A minibinder against a Gfo/Idh/MocA-like oxidoreductase domain

The binder covers a surface made of an exposed tryptophan and its neighboring loop, a hydrophobic patch across strands and loops, and helices bearing nonpolar side chains and arginines. The target is a Gfo/Idh/MocA-like oxidoreductase N-terminal domain-containing protein from the Terrabacteria group, and the binder has 94 residues. All structures and outcomes here are computed, and nothing has been measured.

Target sequence: MRVLQIGGGSMGTRRMRDLHGRAGVEVRLLDEREDRRARAQERFGVLGFAEPEAAWAWDPHVVVVSTPPDRHADLVRTALETGRHVFSEADIWPVDPVEVQVAQDRAGVVMAPSATLLFHPVVREVSRVVEQELGRVHAFGYVLSVDERSWHPGEGAEYYARHRSTAPAREMVAFELIALHGVFGPFSSVSGRVDRRGSLELDAEDTYSLQLLTRDGVTGQLTVLMASPQVARRGWVAGDDGFVAFDLLAGSVERRLPARGIEDERVIADWADALEGVYDEEISTFLAAVEGHAAWPFDASASANVCATLAAAELSMLSGRHEPVRPGMRPAPVPDAYAAT

Starting binder: MSKKKLIPITNVSLNFMFAIQSGGASSAKNVIMNYLKENDPEKYEEVKDAIYEIDDELDLMEAFLKIMFEAAKDDPEALEAVKKFQDLFRRLYL

Folding the sequences together gives this model.
């Protein structure tokens, strides 16, 4: 199996680490930077291409796209149109799932949007508890907080306005929505507040406060706070038969199941072991899907639903309404919601 | 030694991981520079130009780890946490 790794940055290096040395897998890198190609050869024995034409002429069976997000759609389309399996790092502008379905029906190819958090052992345990132990689920809450202020202290507002389409807050919201989609299924509507809360001269959003409704009628909240002195990634779920609290950074799950007499807290994995294993398991599952031995758990329709949810949330800020998540909704390059505040 | 260094070092290390994943080398540089500015201003003035010249994310990870080892050297629990971060970064990237 010939695997073309496109992009040799930090994510691409991680993918090559997990891909190289697998039986029956040959990996080569496409990256224009000679230093990245040299490093890939030195560390992994991975040969490199500087130019796309040579890379495609090698005739890869599988393409792994780890470029900046603005290149994802074109590379995914090229792989699909030429009958190749493709894995793409997460972004907020996925290829149309109808277009993906046409390519899959024609050529039997797998298109796998990255969904790393679905392989997190805490997310898996929460999914099991939600499915098997809580009865009918009513509500959830989930928070991600980071300290983005330390990321950009010297940049002016004009620089940020020029690059707002790639602002980390929107991508963070999408990543957390992937986990929630995995646990609760697709979203049907959202109301949201998108705000600037920092004292910095930034013209970028630092807070997303979302009220979500899933297709199955589960209601919940997602908070993404970019300007927090405390890093956190944790939540809770409540159902008829119990309550679960969880923390992805602590690697812990706490359950209260009164009818079963259970009140416990378990460390499922420490944060380092969890982070190490999730990327390898994600790639293993993708390769199993390519070989027809598994289904990819986060398909193009799921990815489109997550991104449409972000778009609907940003629309909700402007309309003041709880907005439906509609097929084909896409986040704008610079959201009109930014202009309303 | 107390756990006072463990929580701040863990927080900045996790924040560095989020920054490099979302904002690349530019965000990673700023995390390093802001940490030094707040916690070791003399070191900041000494190394700021050298760190700004680094354009490779993996080299910034190594620079960050070096700074975290120095910050944690007198707190055994913080030092153990930095060793876990180093091992994680090396297994994932190096």
């Amino acid at each position: 199996m010939r695997v073309l790794q496109i992009g040799g940055g930090s994510m691409g290096t991680r993918r090559m680490r997990d891909l190289h040395g697998r039986a029956g897998v040959e990996v080569r890198l496409l990256d224009e930077r000679e230093d990245r190609r040299a490093r890939a050869q030195e560390r992994f024995g991975v040969l490199g291409f500087a130019e796309p034409e040579a890379a495609w002429a090698w005739d890869p069976h599988v393409v792994v796209v780890s470029t900046p997000p603005d290149r994802h759609a074109d590379l995914v389309r090229t792989a699909l149109e030429t009958g190749r399996h493709v894995f793409s790092e997460a972004d907020i502008w996925p290829v149309d799932p109808v277009e993906v379905q046409v390519a899959q029906d024609r050529a039997g190819v797998v298109m796998a949007p990255s969904a790393t958090l679905l392989f997190h052992p805490v997310v898996r345990e929460v999914s099991r508890v939600v499915e098997q132990e809580l009865g009918r689920v009513h509500a959830f809450g989930y928070v991600l907080s980071v300290d983005e202020r330390s990321w950009h202290p010297g940049e002016g507002a004009e620089y940020y306005a020029r690059h707002r389409s790639t602002a980390p807050a929107r991508e963070m919201v999408a990543f957390e929505l992937i986990a929630l989609h995995g646990v609760f299924g697709p979203f049907s509507s959202v109301s949201g507040r998108v705000d600037r809360r920092g004292s910095l001269e930034l013209d970028a959003e630092d807070t997303y406060s979302l009220q979500l409704l899933t297709r199955d009628g589960v209601t919940g909240q997602l908070t993404v706070l970019m300007a927090s002195p405390q890093v956190a990634r944790r939540g809770w779920v409540a159902g008829d038969d119990g309550f679960v609290a969880f923390d992805l950074l602590a690697g812990s799950v706490e359950r209260r199941l009164p009818a079963r007499g259970i009140e416990d807290e378990r460390v499922i994995a420490d944060w380092a072991d969890a982070l190490e294993g999730v990327y390898d398991e994600e790639i293993s599952t993708f390769l199993a899907a390519v070989e027809g031995h598994a289904a990819w758990p986060f398909d193009a329709s799921a990815s489109a639903n997550v991104c449409a949810t972000l778009a609907a949330a940003e629309l909700s800020m402007l309309s003041g309404r709880h907005e439906p998540v509609r097929p084909g909704m896409r986040p704008a390059p610079v959201p009109d919601a930014y202009a309303a505040t | 030694m107390s756990k006072k260094k463990l929580i701040p070092i863990t927080n900045v290390s996790l924040n560095f991981m989020f920054a490099i994943q979302s904002g690349g080398a530019s965000s990673a540089k700023n995390v390093i520079m802001n940490y030094l500015k707040e916690n070791d201003p003399e070191k900041y003035e000494e190394v700021k130009d050298a760190i700004y010249e680094i354009d490779d994310e993996l080299d910034l990870m190594e620079a960050f780890l070096k700074i975290m080892f120095e910050a944690a050297k007198d707190d055994p629990e913080a030092l153990e946490a930095v060793k876990k971060f180093q091992d994680l970064f090396r297994r994932l990237y190096l």

At the start, the binder's first two helices meet the target around W151 and V231, its fifth helix lies along target W271 to Y279, and its acidic residues pair with target arginines. Every change below is made in the binder, and each variant is built on and compared with the running best.

N30T, in the second helix, is predicted to destabilize the complex. The asparagine hydrogen-bonds to the backbone of target W151 and rests against W151, H152 and P153. With threonine, the model cannot place the binder reliably. The shorter, branched side chain may be unable to reach that backbone, and N30 stays.

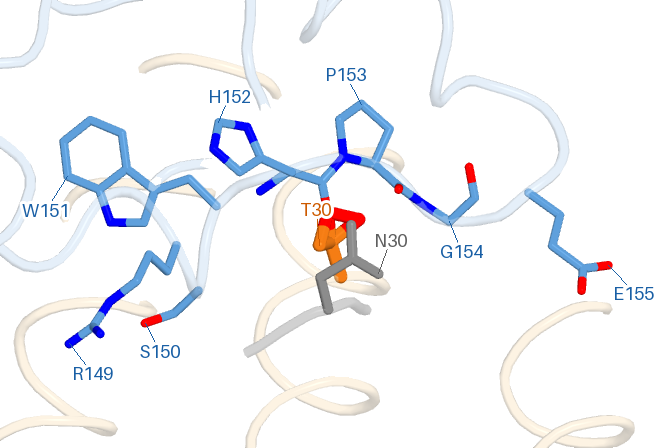
N30T beside target S150, W151, H152 and P153, with the old side chain in gray, the new one in orange and target residues in blue. The close-ups each come from a single predicted structure, whose polar contacts are dashed; the text goes by what most predictions agree on, which may be fewer bonds.

L88A, in the fifth helix, is predicted to stabilize the complex and becomes the running best. Leucine touches target W271, A272, L275 and E276, whereas alanine reaches only A272. Binder R91 also loses its bonds to target R17 and E276, and binder L92 leaves target Y279. These losses do not explain the gain, though a smaller side chain might let the helix settle more comfortably.

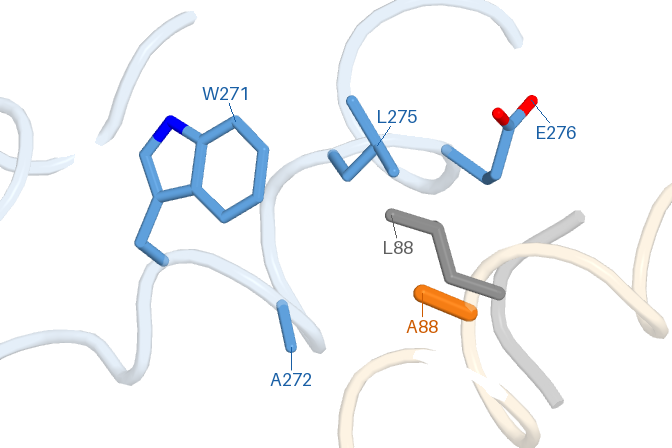
L88A with target W271, A272, L275 and E276.

With N11W, in the first helix, computed binding goes down. The asparagine hydrogen-bonds to target Q230 and to the backbone of P229 and V231, and the tryptophan variant has no dependable binding arrangement. A bulky indole probably cannot reproduce the small amide's fit against this loop, so the change is dropped.

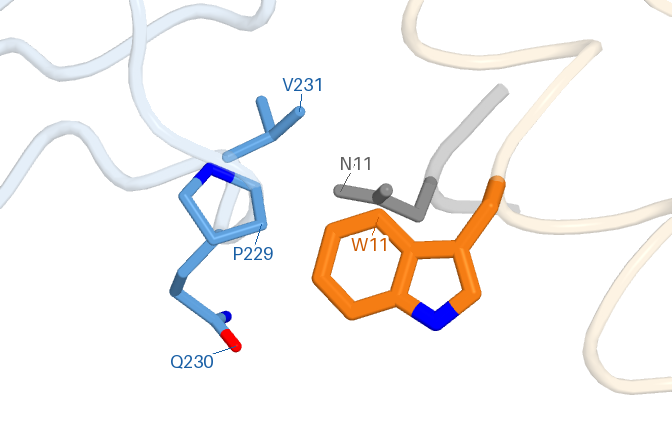
N11W with target P229, Q230 and V231.

L14F, one turn along the same helix, is superior by the score and is carried forward. Leucine contacts target L249 and W271, and phenylalanine keeps both while extending to L275. Binder K84 also gains contact with target W271, and binder F85 with L275. The larger ring appears to fill a hydrophobic space where the first and fifth helices meet the target together.

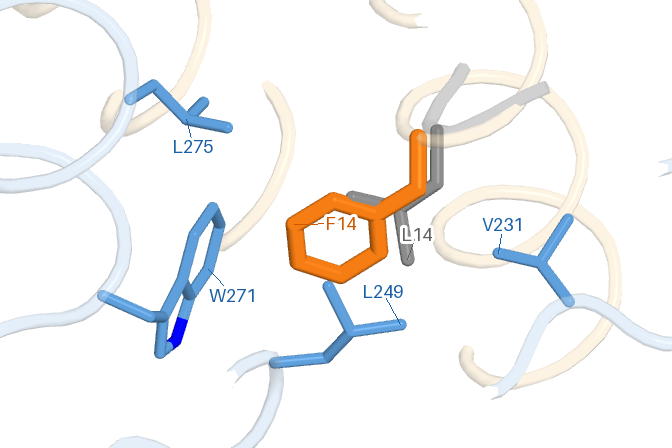
L14F among target V231, L249, W271 and L275.

T10Q leaves predicted binding essentially unchanged. Neither polar side chain at this first-helix position makes lasting contact with the target here, which fits the result. The running best keeps its threonine.

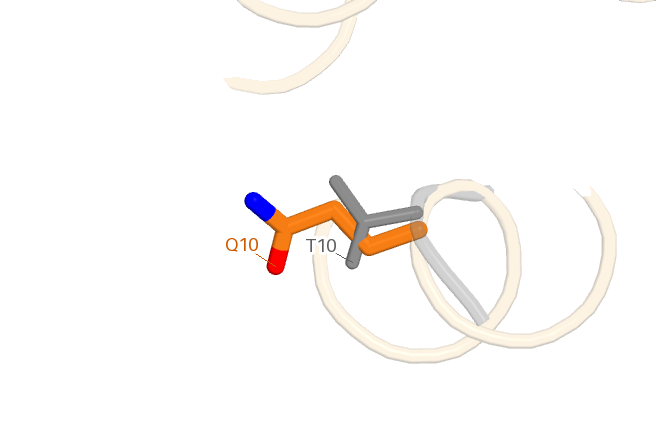
T10Q, with no target residue near enough to draw.

When N30K, V31L, A81E and F85N are made together, predicted binding is greatly reduced. In the second helix, K30 gains a salt bridge to target E155 but lacks the asparagine's bond to the W151 backbone, and position 31 loses its backbone hydrogen bond with target S150. In the fifth, E81 makes no consistent contact where alanine grazed target W271. Binder N85 hydrogen-bonds to W271 but gives up the phenylalanine's contact with L275. Lost backbone bonds and added polarity beside a hydrophobic patch are both plausible causes, but no single change can be blamed. None is kept.

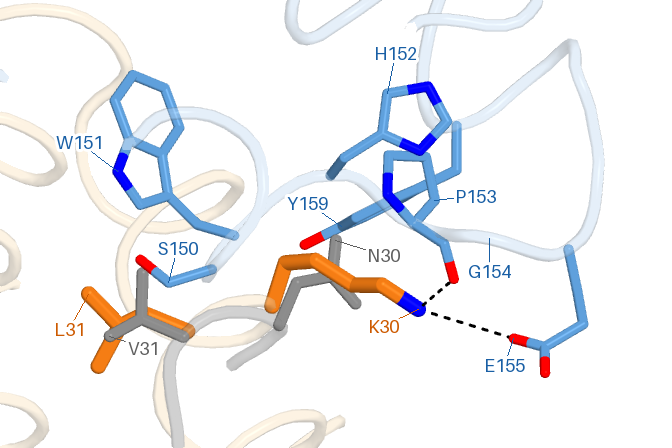
N30K and V31L near target S150, W151, P153 and E155.

N11L is far inferior by the score and is discarded. The asparagine's bonds to the backbone of target P229 and V231 give way to a complex that cannot be modelled with confidence. Leucine is close to asparagine in size but its side chain cannot hydrogen-bond, suggesting that the amide matters here as well as the fit.

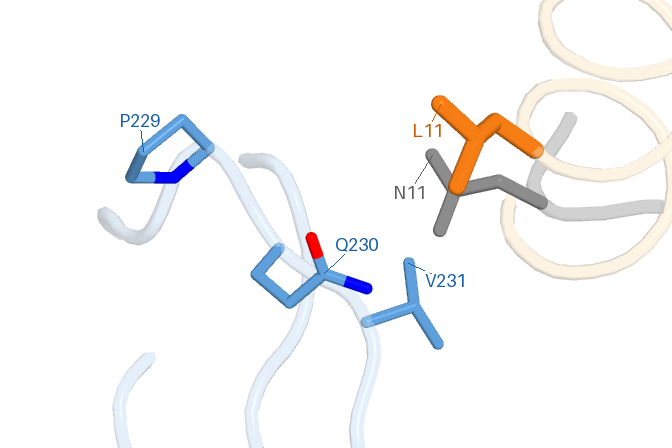
N11L with target P229, Q230 and V231.

Computed binding goes up with I7D, T10Q, Q21N and S22V, and all four enter the running best. Position 7, in a loop, stays clear of the target, while Q10 now touches target W271. Shortening Q21 to asparagine moves its hydrogen bond from target Y279 to R14. Serine at position 22 meets only target W151, but valine also reaches P168 and M172, and binder F18 gains contact with M172. Better nonpolar packing is a reasonable explanation, although valine is not tested alone. T10Q was neutral by itself, so the gain probably needs at least one of the other changes.

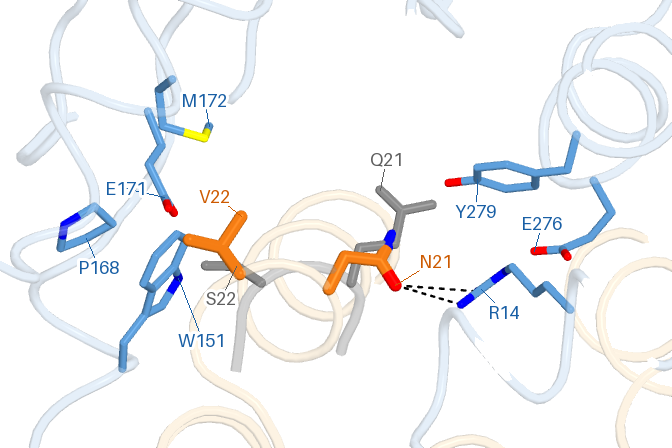
S22V and Q21N with target R14, W151, P168, M172 and Y279.

S27A, in the second helix, makes no appreciable difference to predicted binding. Both small side chains lie against target W151, so the serine hydroxyl seems to add little. A salt bridge appears between binder R91 and target D273 without evident benefit, and S27 remains.

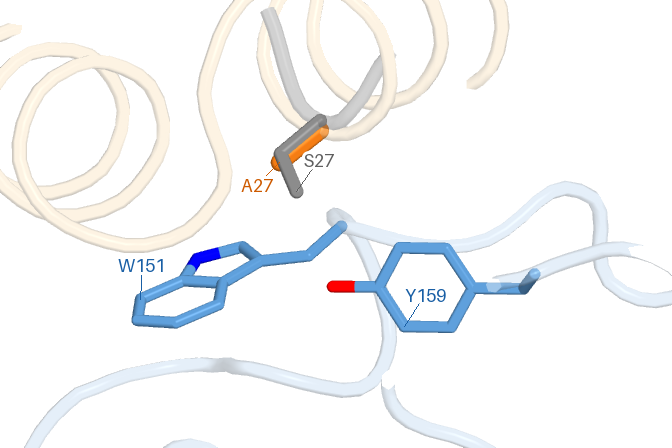
S27A near target W151 and Y159.

The combination of N11Q, N15F, F18L and D56E is predicted to destabilize the complex severely. Beforehand, binder N11 bonds to the target's P229 to V231 loop, and N15 hydrogen-bonds to target S150, W151 and the backbone of D147. Binder F18 nestles among target L144, V146, W151, M172, V231 and R233, while D56 forms a salt bridge with target R39. Afterward, no reliable placement is found. Lengthening one amide, removing another and shrinking the central ring could each be costly, even if glutamate preserves the charge. Their effects cannot be separated, and the set is dropped.

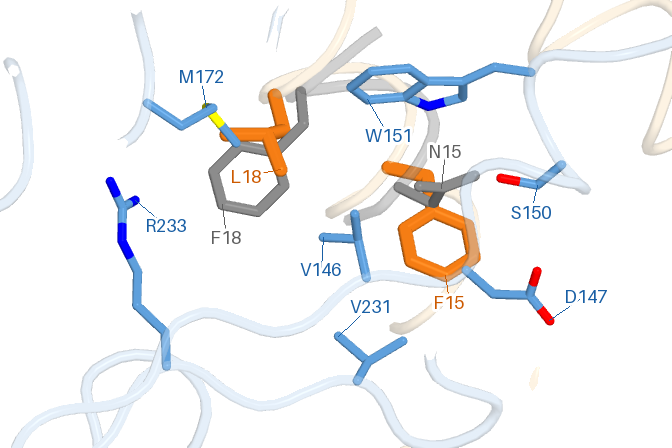
F18L and N15F with target V146, D147, S150, W151, M172, V231 and R233.

Pairing N11M with S26E reduces predicted binding, and neither is retained. Methionine still touches target Q230 but makes none of the asparagine's hydrogen bonds. In the second helix, E26 contacts target Y159 where serine only brushed W151. Binder A81 and K84 also lose contacts around target D270 to A272. The missing bonds at position 11 are the likelier cause, in line with the other replacements there.

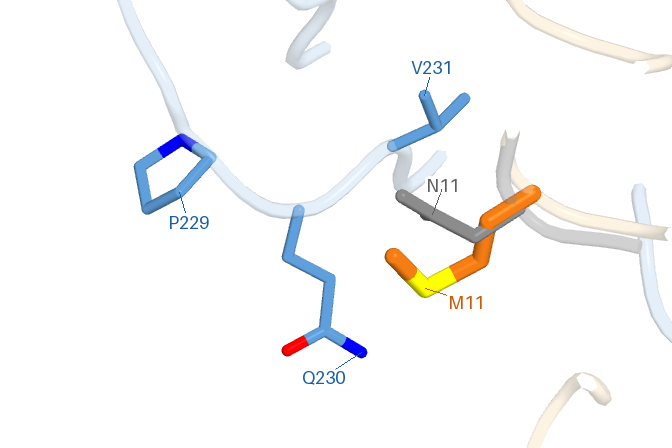
N11M with target P229, Q230 and V231.

M68F, in the fourth helix, is inferior by the score and is set aside. Neither residue has a persistent contact with the target. Elsewhere, binder M17 gains target L275, binder D59 pairs with target R43, and binder A81 loses target W271. These shifts offer no clear explanation, though the rigid ring may disturb the binder's own packing.

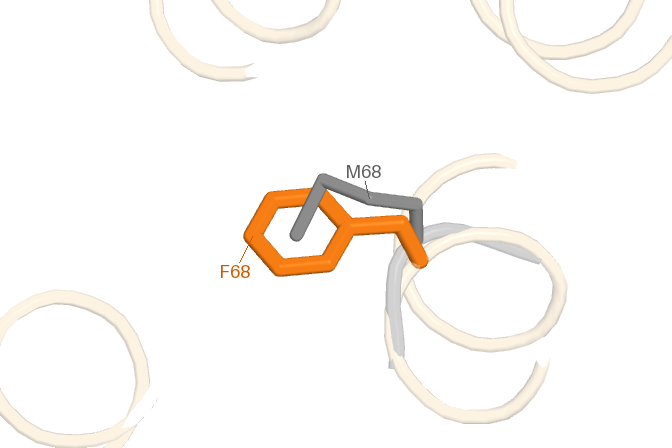
M68F, with no target residue close enough to show.

For V31I, computed binding goes down, so valine stays. Isoleucine still touches target S150 and W151, but the backbone hydrogen bond with S150 disappears. Its particular shape may push the two backbones out of alignment, and a new bond from binder E57 to the backbone of target S10 apparently does not compensate.

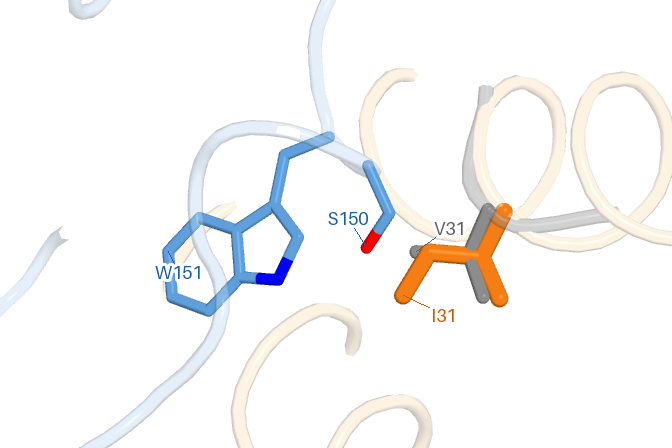
V31I against target S150 and W151.

With S26E alone, predicted binding is about the same, and the change is not adopted. Serine and glutamate both merely skim target W151. This strengthens the case that N11M caused the decline when the two were paired.

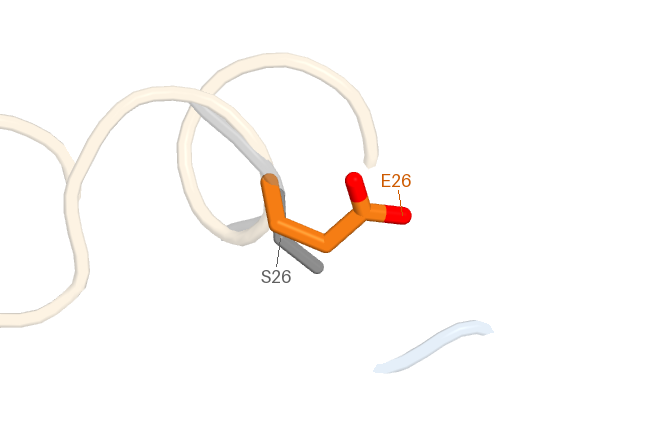
S26E, with no target residue within drawing range.

V31L together with R91D is predicted to stabilize the complex, giving a new running best. Leucine loses the valine's contact with target W151 but stays against S150 and this time preserves the backbone bond, so extra bulk need not break it. In the fifth helix, D91 rests against target R17, which arginine scarcely reached. Binder F89 also gains target E276, and binder L92 gains target T13. An acid should suit this arginine-rich area, although no salt bridge from D91 is seen and neither change can be credited alone.

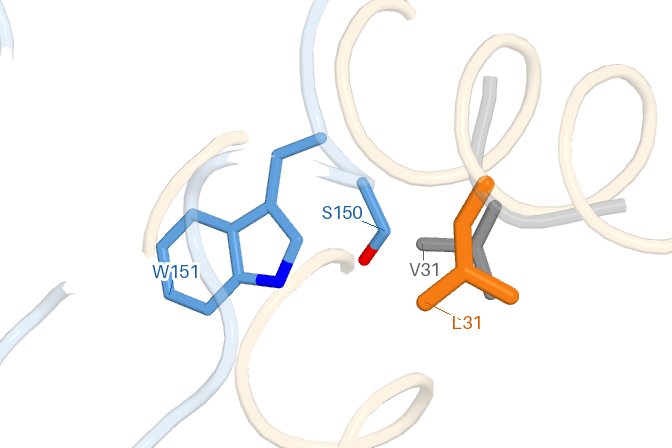
V31L against target S150 and W151.

S27A, tried on this new background, again leaves predicted binding unchanged. Alanine touches target W151 just as serine does, which suggests that either small residue serves. Serine is kept.

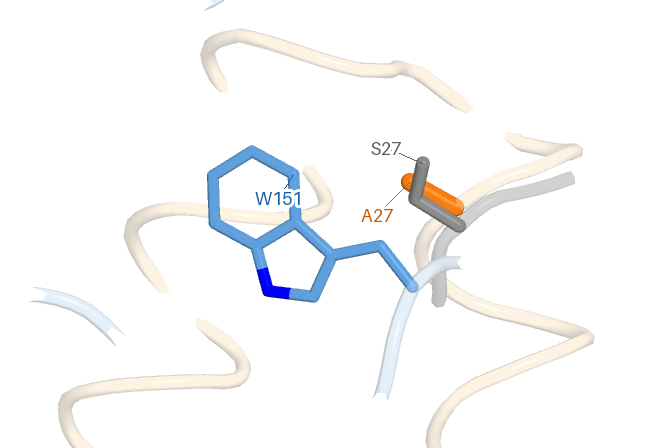
S27A beside target W151.

The overall best is the variant that added V31L and R91D, and it also carries I7D, T10Q, L14F, Q21N, S22V and L88A. It is far superior to the start by the score, and its interface is modelled with confidence.

Final binder: MSKKKLDPIQNVSFNFMFAINVGGASSAKNLIMNYLKENDPEKYEEVKDAIYEIDDELDLMEAFLKIMFEAAKDDPEALEAVKKFQDAFRDLYL

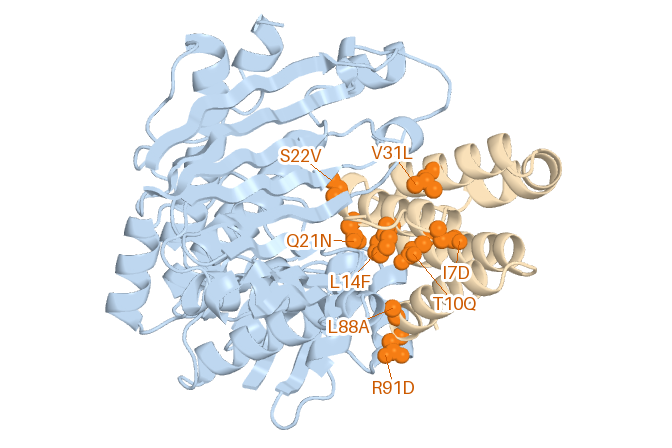
The whole final complex, with the target in pale blue, the binder in pale orange and side chains that differ from the start as orange spheres.

The predictions favor a binder that joins short polar side chains to the target's backbone and fills the hydrophobic surface between them. The best-supported requirement is asparagine at binder position 11, bonding to target P229 and V231, since every variant replacing it fares worse. Asparagine is also favored at position 30, against target W151. Binder N15, F18 and F85 are worth retaining for their contacts, although they are changed only in combinations. The models prefer phenylalanine at position 14, beside target L249 and W271, and alanine over leucine at position 88.

With less certainty, the predictions favor valine at binder position 22 near target P168 and M172, aspartate at 91 near target R17, and valine or leucine at 31 with the backbone bond to target S150 intact. Positions 10, 26 and 27 tolerate the alternatives tried. They argue against isoleucine at 31, phenylalanine at 68, and changes that give up hydrogen bonds to the target's backbone, even when new contacts appear elsewhere.